The target, a YhcH/YjgK/YiaL family protein from Paenibacillus contaminans: MIFMIFGDIRSYEIEKAVYPAPVRQAVEFIRSLNAQDKELGRYDIDGDNMFALVQSIDTVTRENRKSESHIQYVDVQYLVEGEEVIYFGRKKDDTAAIENKLEESDYALYDTVEGEMELRLSPGMFAVFFPDDLHRPGCSDNGGTTVKKVVVKIRKSLFE

The starting design, a 63-residue minibinder: QLRLRLDENMTPKEKIKAIAEQAIYDLSNIIMRHQGPKADPKAIKEIEKTAAELRKLLKELDK

The two are predicted to dock like this:
Amino acid sequence: MIFMIFGDIRSYEIEKAVYPAPVRQAVEFIRSLNAQDKELGRYDIDGDNMFALVQSIDTVTRENRKSESHIQYVDVQYLVEGEEVIYFGRKKDDTAAIENKLEESDYALYDTVEGEMELRLSPGMFAVFFPDDLHRPGCSDNGGTTVKKVVVKIRKSLFE
Amino acid sequence: QLRLRLDENMTPKEKIKAIAEQAIYDLSNIIMRHQGPKADPKAIKEIEKTAAELRKLLKELDK
């Protein structure tokens, strides 16, 4: 069972030895992408098994975003431009989703998550969220800013 | 039902700003919830364009 990784592309060569192989593949793709100049949209790495989403997201304050989880795909969330705060928590036995679309859309939403930790990303930083990780993305201290990010979706079975 | 809370003492400009902020928020949630292999990237791109236009309008209203 693997839990959240928080890394920096500038330290990747030192850190890569401890990353699972699918995470290494995703981060190496991100390095080759030159995402600052890439058009928004989907870029395939290995069809539906691994693909990158180049996105532009508007930030809000923490209380205005729900935490979420995925069970079919692992996220690699990489910040290209702007500043993003992602609040991270671990799923506990009593953590209940307020909306569960895991089977049809691969997400569940959570309102209050006890013991969240703050992940402050600047360009070049990334976080990896596994099925038992809860993440509240797209936040900033005051909201109302824009970030460019890459989310690589990695089918869970690639880790097996 | 909208989660937007409009105060009846707000000016029309303040109400338009609040509505635009809520719309940008809703659009960002749609983008984040539609990241699976079945998502339509063209639809998501149009949603991102709409959010960008609303952000531009909000900046103009803040002058």

The site spanned the target's strand from Leu53 to Asp58 and nearby loops. The binder's first helix lay against target Ile57, Val60, Asn64 and Arg65, its connecting loop reached Phe51 and Tyr73, and its second helix met Leu40 and Asp58. All the structures and outcomes we will see were computed, not measured.

## Variant 1

Introduced into the binder, Y25F+M32L+P37K gave a much lower predicted affinity. Binder Tyr25 had touched the target's Val60 and Asn64, Met32 its Ile57 and Arg65, and Pro37 its Asp48, Phe51 and Tyr73. No reliable pose emerged, so the three changes could not be separated.

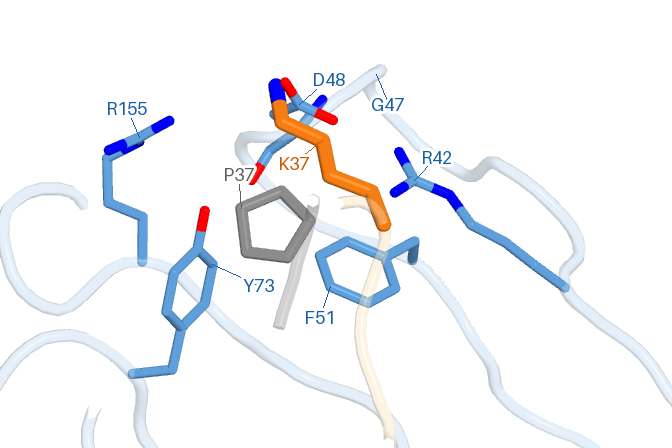
P37K overlaid on the earlier pose near target Asp48, Phe51 and Tyr73, with the old side chain gray, the new orange and the target's residues blue. Throughout, dashed lines are the polar contacts of just the one model drawn; the text follows the consensus of the predictions, so the two can differ.

## Variant 2

With Y25E+I31T+K45E, predicted affinity decreased relative to the best design so far, still the start. The placement became uncertain. Binder Ile31 had rested on target Ile57, and Lys45 had paired with target Glu39, so lost hydrophobic surface and charge repulsion were both plausible causes.

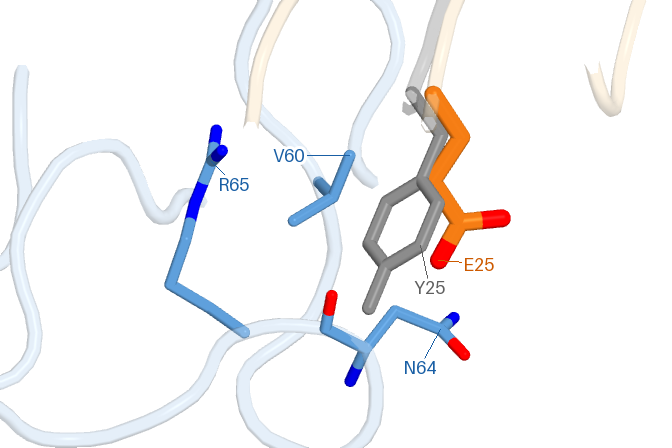
Y25E near target Val60, Asn64 and Arg65.

## Variant 3

The predicted outcome of G36E+E48K was a large loss, with no dependable pose. Binder Gly36 had grazed target Phe51, and Glu48 had leaned on target Leu40. Replacing glycine may have strained the loop, though the charge reversal could also have mattered.

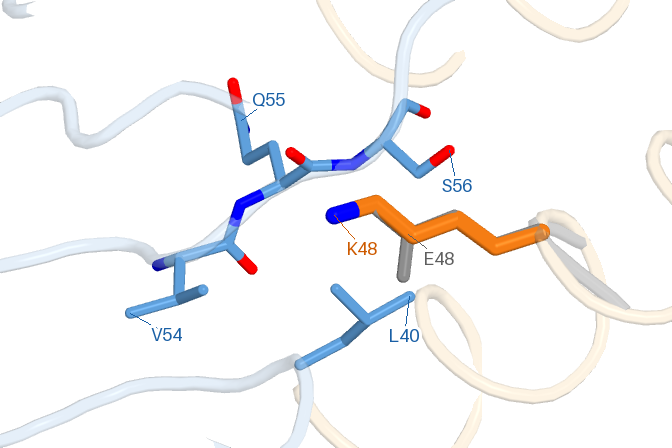
E48K overlaid on the earlier pose near target Leu40 and Ser56.

## Variant 4

Carrying S28T+P37Y+R55A, the binder fell far below the start in predicted binding and could not be placed reliably. Binder Ser28 had hydrogen-bonded to target Arg65, and Arg55 had formed a salt bridge with target Asp58. Alanine could not supply that charge, and the loop's proline was gone too.

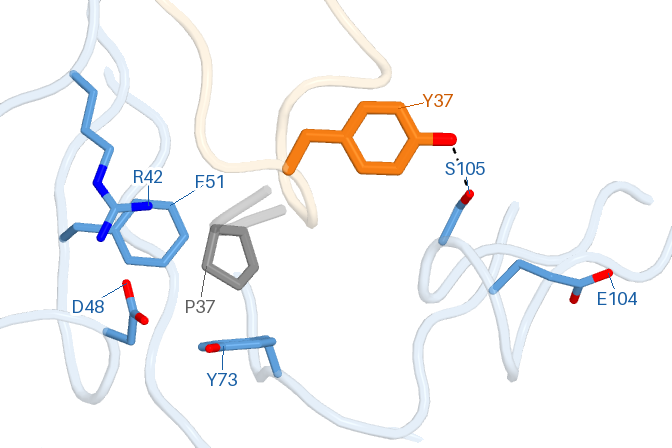
P37Y near target Asp48, Phe51 and Tyr73.

## Variant 5

I31Q+P37K+A51S sharply compromised predicted affinity and left the pose unresolved. Binder Ala51 had only brushed target Asp58. I would sooner suspect the polar replacements of Ile31 and Pro37, which had covered hydrophobic target side chains.

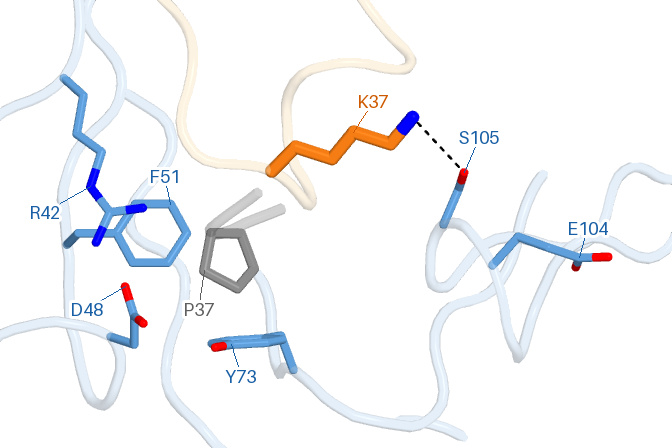
P37K near target Asp48, Phe51 and Tyr73.

## Variant 6

With Q35S, predicted affinity roughly matched the start. Binder Gln35 had touched target Leu53 and hydrogen-bonded to Gln55, whereas serine only skimmed them. Binder Ile31 now reached target Gln55, and Ser28 lost its bond to target Arg65. The glutamine seemed dispensable, but the change was not kept.

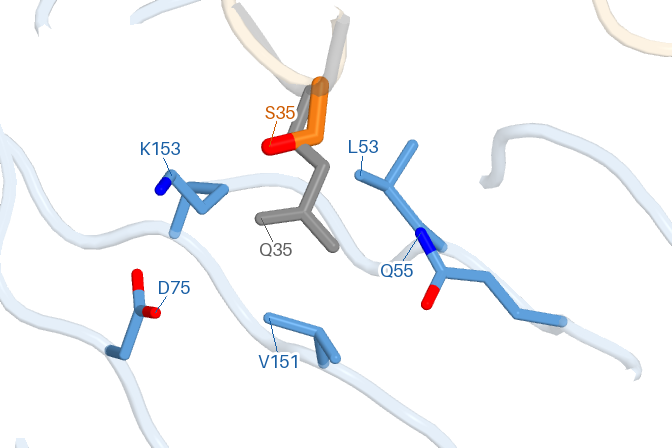
Q35S near target Leu53, Gln55 and Lys153.

## Variant 7

The outcome of Y25L+R55K was essentially no change in predicted binding. Binder Leu25 still covered target Val60 and Asn64, and binder Asn29 took over the hydrogen bond to the Asn64 backbone. Lys55 preserved the salt bridge to target Asp58, although several contacts elsewhere disappeared. The start remained our reference.

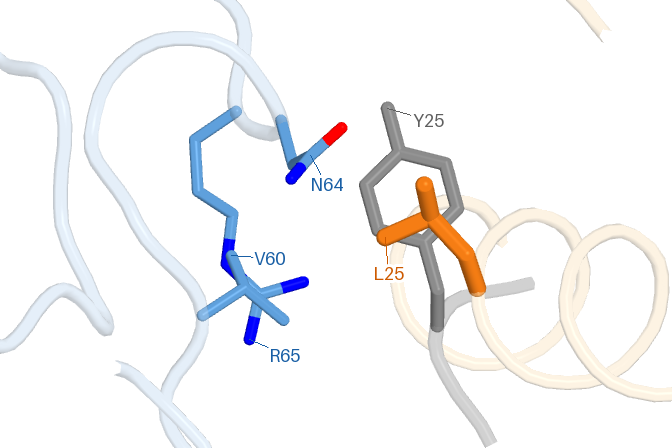
Y25L near target Val60, Asn64 and Arg65.

## Variant 8

The binder carrying R55Q greatly underperformed the start in predicted binding, and no credible pose remained. Glutamine can hydrogen-bond but cannot form a salt bridge with target Asp58. Since lysine had been tolerated, this single change suggested that positive charge mattered here.

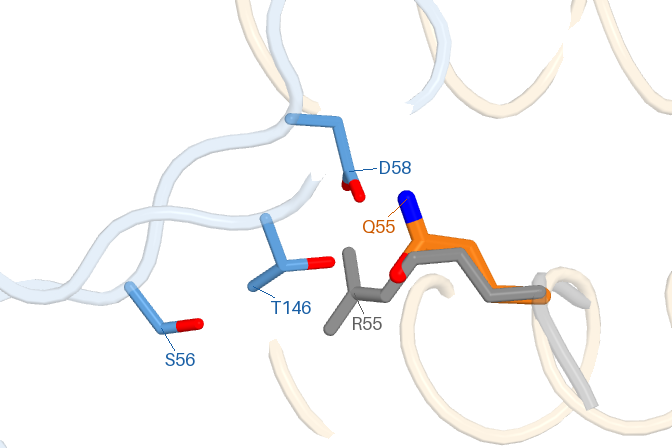
R55Q overlaid on the earlier pose near target Ser56, Asp58 and Thr146.

## Variant 9

R33L+Q35A+R55V gave a far weaker predicted affinity, without a settled pose. Binder Arg33 had lain against target Tyr107 and Leu109, and Gln35 against Leu53. Losing the charge at binder position 55 might alone have been enough.

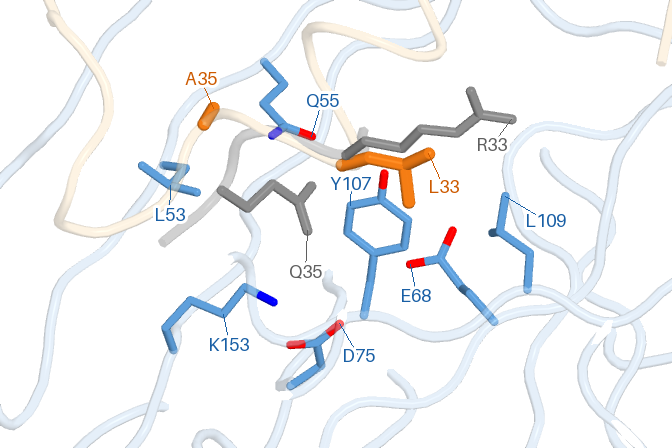
Q35A and R33L near target Leu53, Gln55, Tyr107 and Leu109.

## Variant 10

With R33Q+Q35M+P37F, predicted affinity dropped steeply and the pose was indeterminate. Phenylalanine might seem suited to the target's Phe51 and Tyr73, but it is bulkier than proline and does not restrain the backbone in the same way. The other changes could have shared the blame.

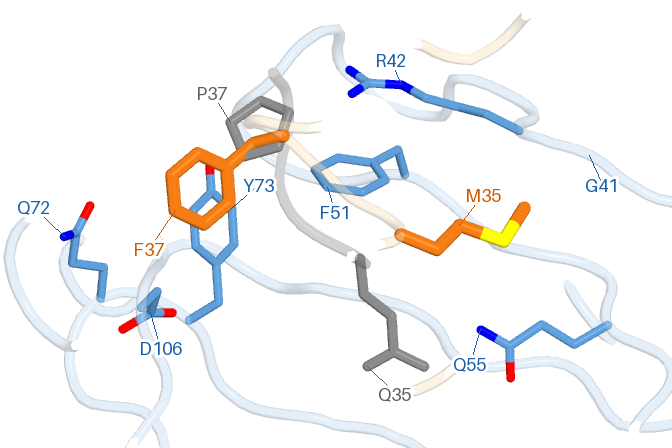
Q35M and P37F near target Phe51, Gln55 and Tyr73.

## Variant 11

For I24M, predicted engagement was about unchanged. Methionine rested on target Asp58 as isoleucine had. Binder Ser28 gained a bond to the Asp58 backbone while Met32 lost touch with target Arg65, perhaps an even trade. The change was set aside.

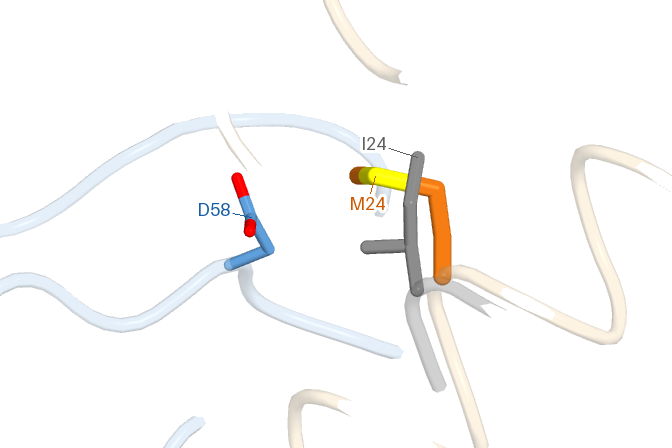
I24M beside target Asp58.

## Variant 12

Bearing I31E+Q35Y+G36L, the binder was predicted to bind far less well than the start, and its position was unclear. A charge replaced the binder's hydrophobic contact with target Ile57, and two bulky residues entered the loop. Either could have disturbed the fit.

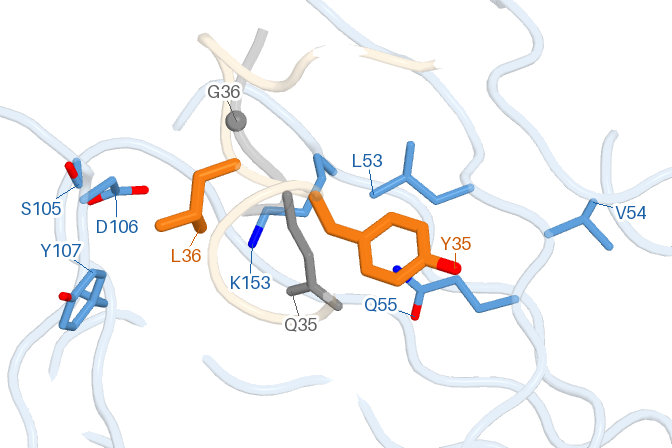
Q35Y and G36L overlaid on the earlier pose near target Leu53, Gln55 and Tyr107.

## Variant 13

A51L greatly improved predicted affinity and became the best design so far. Alanine had grazed target Asp58, and leucine only lightly touched Ser56 and Asp58. Binder Ser28 switched from target Arg65 to the Asp58 backbone, and Ile31 reached target Gln55. Similar shifts had appeared in neutral variants, so contacts did not explain the gain. Leucine may have steadied the binder's helices.

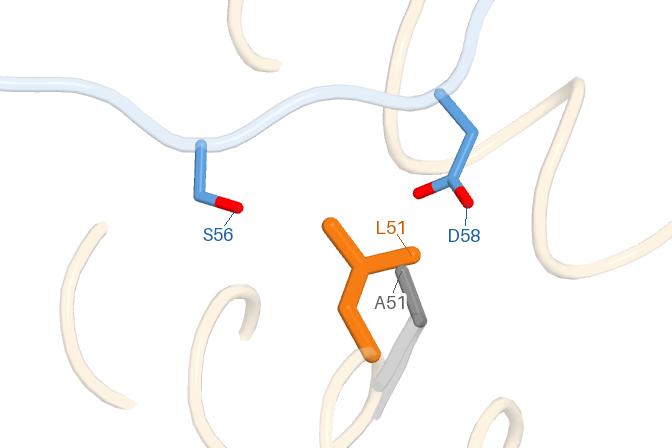
A51L near target Ser56 and Asp58.

## Variant 14

With R3P+M32I added, predicted affinity increased again, and both changes were carried forward. Binder position 3 had no persistent target contact before or after. Ile32 retained target Ile57 and Arg65 but gave up Pro137, while binder Pro41 gained target Arg42. Both replacements are less flexible, which may have helped, but neither was tested alone.

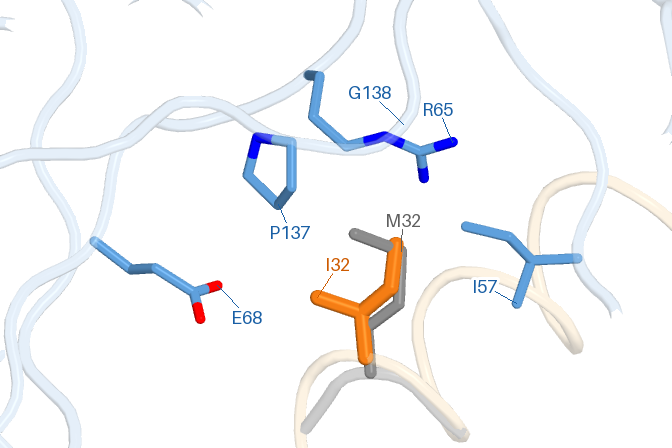
M32I near target Ile57, Arg65 and Pro137.

## Variant 15

The predicted outcome of L2M+I24M was a large loss against the best design so far. Binder Met2 settled on target Asn64, which leucine had only brushed. Met24 loosened from target Asp58, and binder Glu48 stopped packing against target Ser56. I24M had been neutral earlier, so any cost from it apparently depended on context.

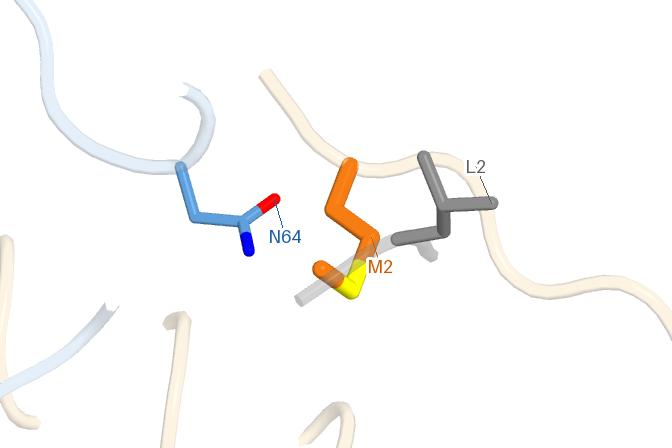
L2M beside target Asn64.

## Variant 16

Carrying L2M+I24M+E46Q, the binder also fell far short in predicted binding, this time without a trustworthy pose. Binder Glu46 had made no lasting target contact, and neutralizing it did not rescue the methionine pair.

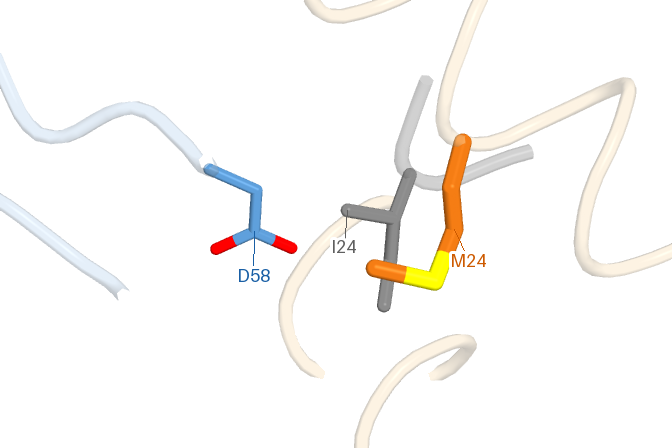
I24M beside target Asp58.

## Variant 17

S28I+P37D severely reduced predicted affinity and left the placement in doubt. Isoleucine lacked the hydroxyl that binder Ser28 could offer the target's Asp58 backbone. Aspartate put a negative charge where Pro37 had met target Asp48, inviting repulsion.

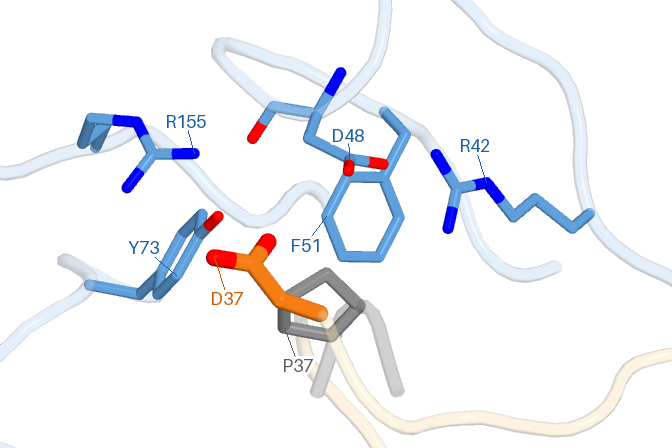
P37D overlaid on the earlier pose near target Asp48, Phe51 and Tyr73.

## Variant 18

With L2M+Q35S+E48Q, predicted affinity rose, giving a new best design so far. Binder Met2 again reached target Asn64, while Ser35 gave up the hydrogen bond to target Gln55. Binder Gln48 kept glutamate's contacts with target Leu40 and Ser56, including the backbone bond, and a neutral amide may have been easier to bury there. No change could be credited alone, but the result cast suspicion on Met24 in the earlier methionine pair.

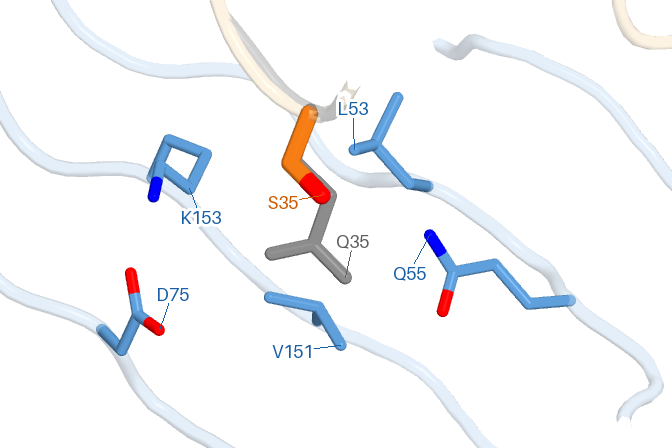
Q35S near target Leu53, Gln55 and Lys153.

## Variant 19

The outcome of M2R+Y25W+S28Y was a large predicted loss, and the binder adopted a different pose. Its Arg2 left target Asn64, Trp25 moved to target Lys66, and Tyr28 exchanged target Ile57 and Asp58 for Arg65 and Lys66. The larger rings probably could not fit the original arrangement.

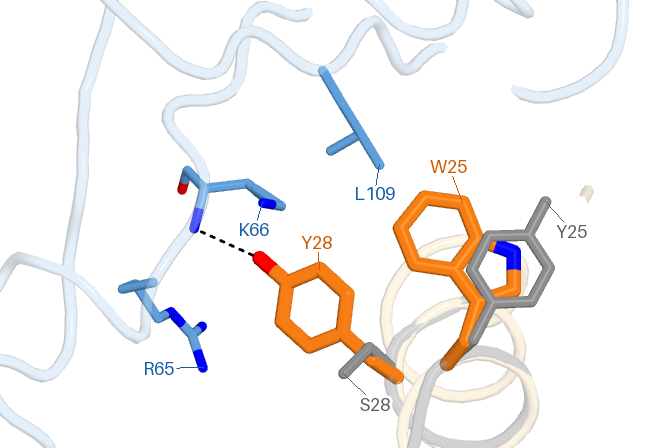
S28Y and Y25W near target Arg65 and Lys66, with the old binder overlaid on the new pose.

## What this target wants

The best design overall was variant 18, carrying L2M+R3P+M32I+Q35S+E48Q+A51L. It had a confidently modelled interface and far better predicted binding than the start.

Its sequence: QMPLRLDENMTPKEKIKAIAEQAIYDLSNIIIRHSGPKADPKAIKEIQKTLAELRKLLKELDK

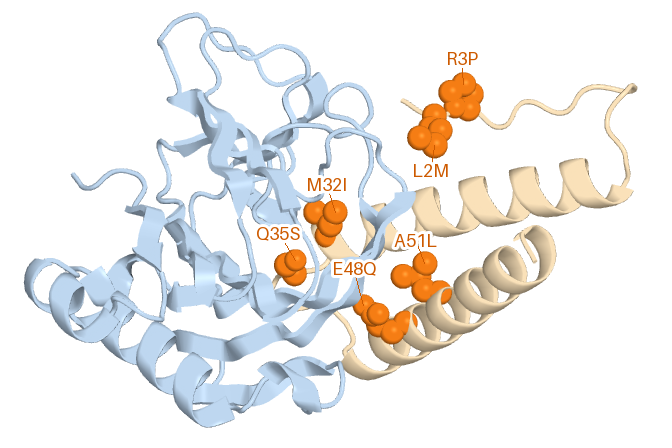
The final complex, with the target pale blue, the binder pale orange and side chains that differ from the start as orange spheres.

The predictions favored a positive charge at binder position 55 for target Asp58, and leucine at nearby position 51, the clearest single gain. On the first helix, they favored hydrophobic residues at 31 and 32 over target Ile57, a small hydrogen-bonding serine at 28, and tyrosine or leucine at 25 against target Val60 and Asn64. Binder Gln48 suited the target's Leu40 and Ser56, and position 35 could be small. Binder Gly36 and Pro37, beside target Phe51, were best retained, although they were only ever changed alongside other residues.

Above all, the predictions argued against a neutral residue at binder position 55. More tentatively, they discouraged polar residues at 31, bulk at 28, lysine at 48, and methionine at both 2 and 24.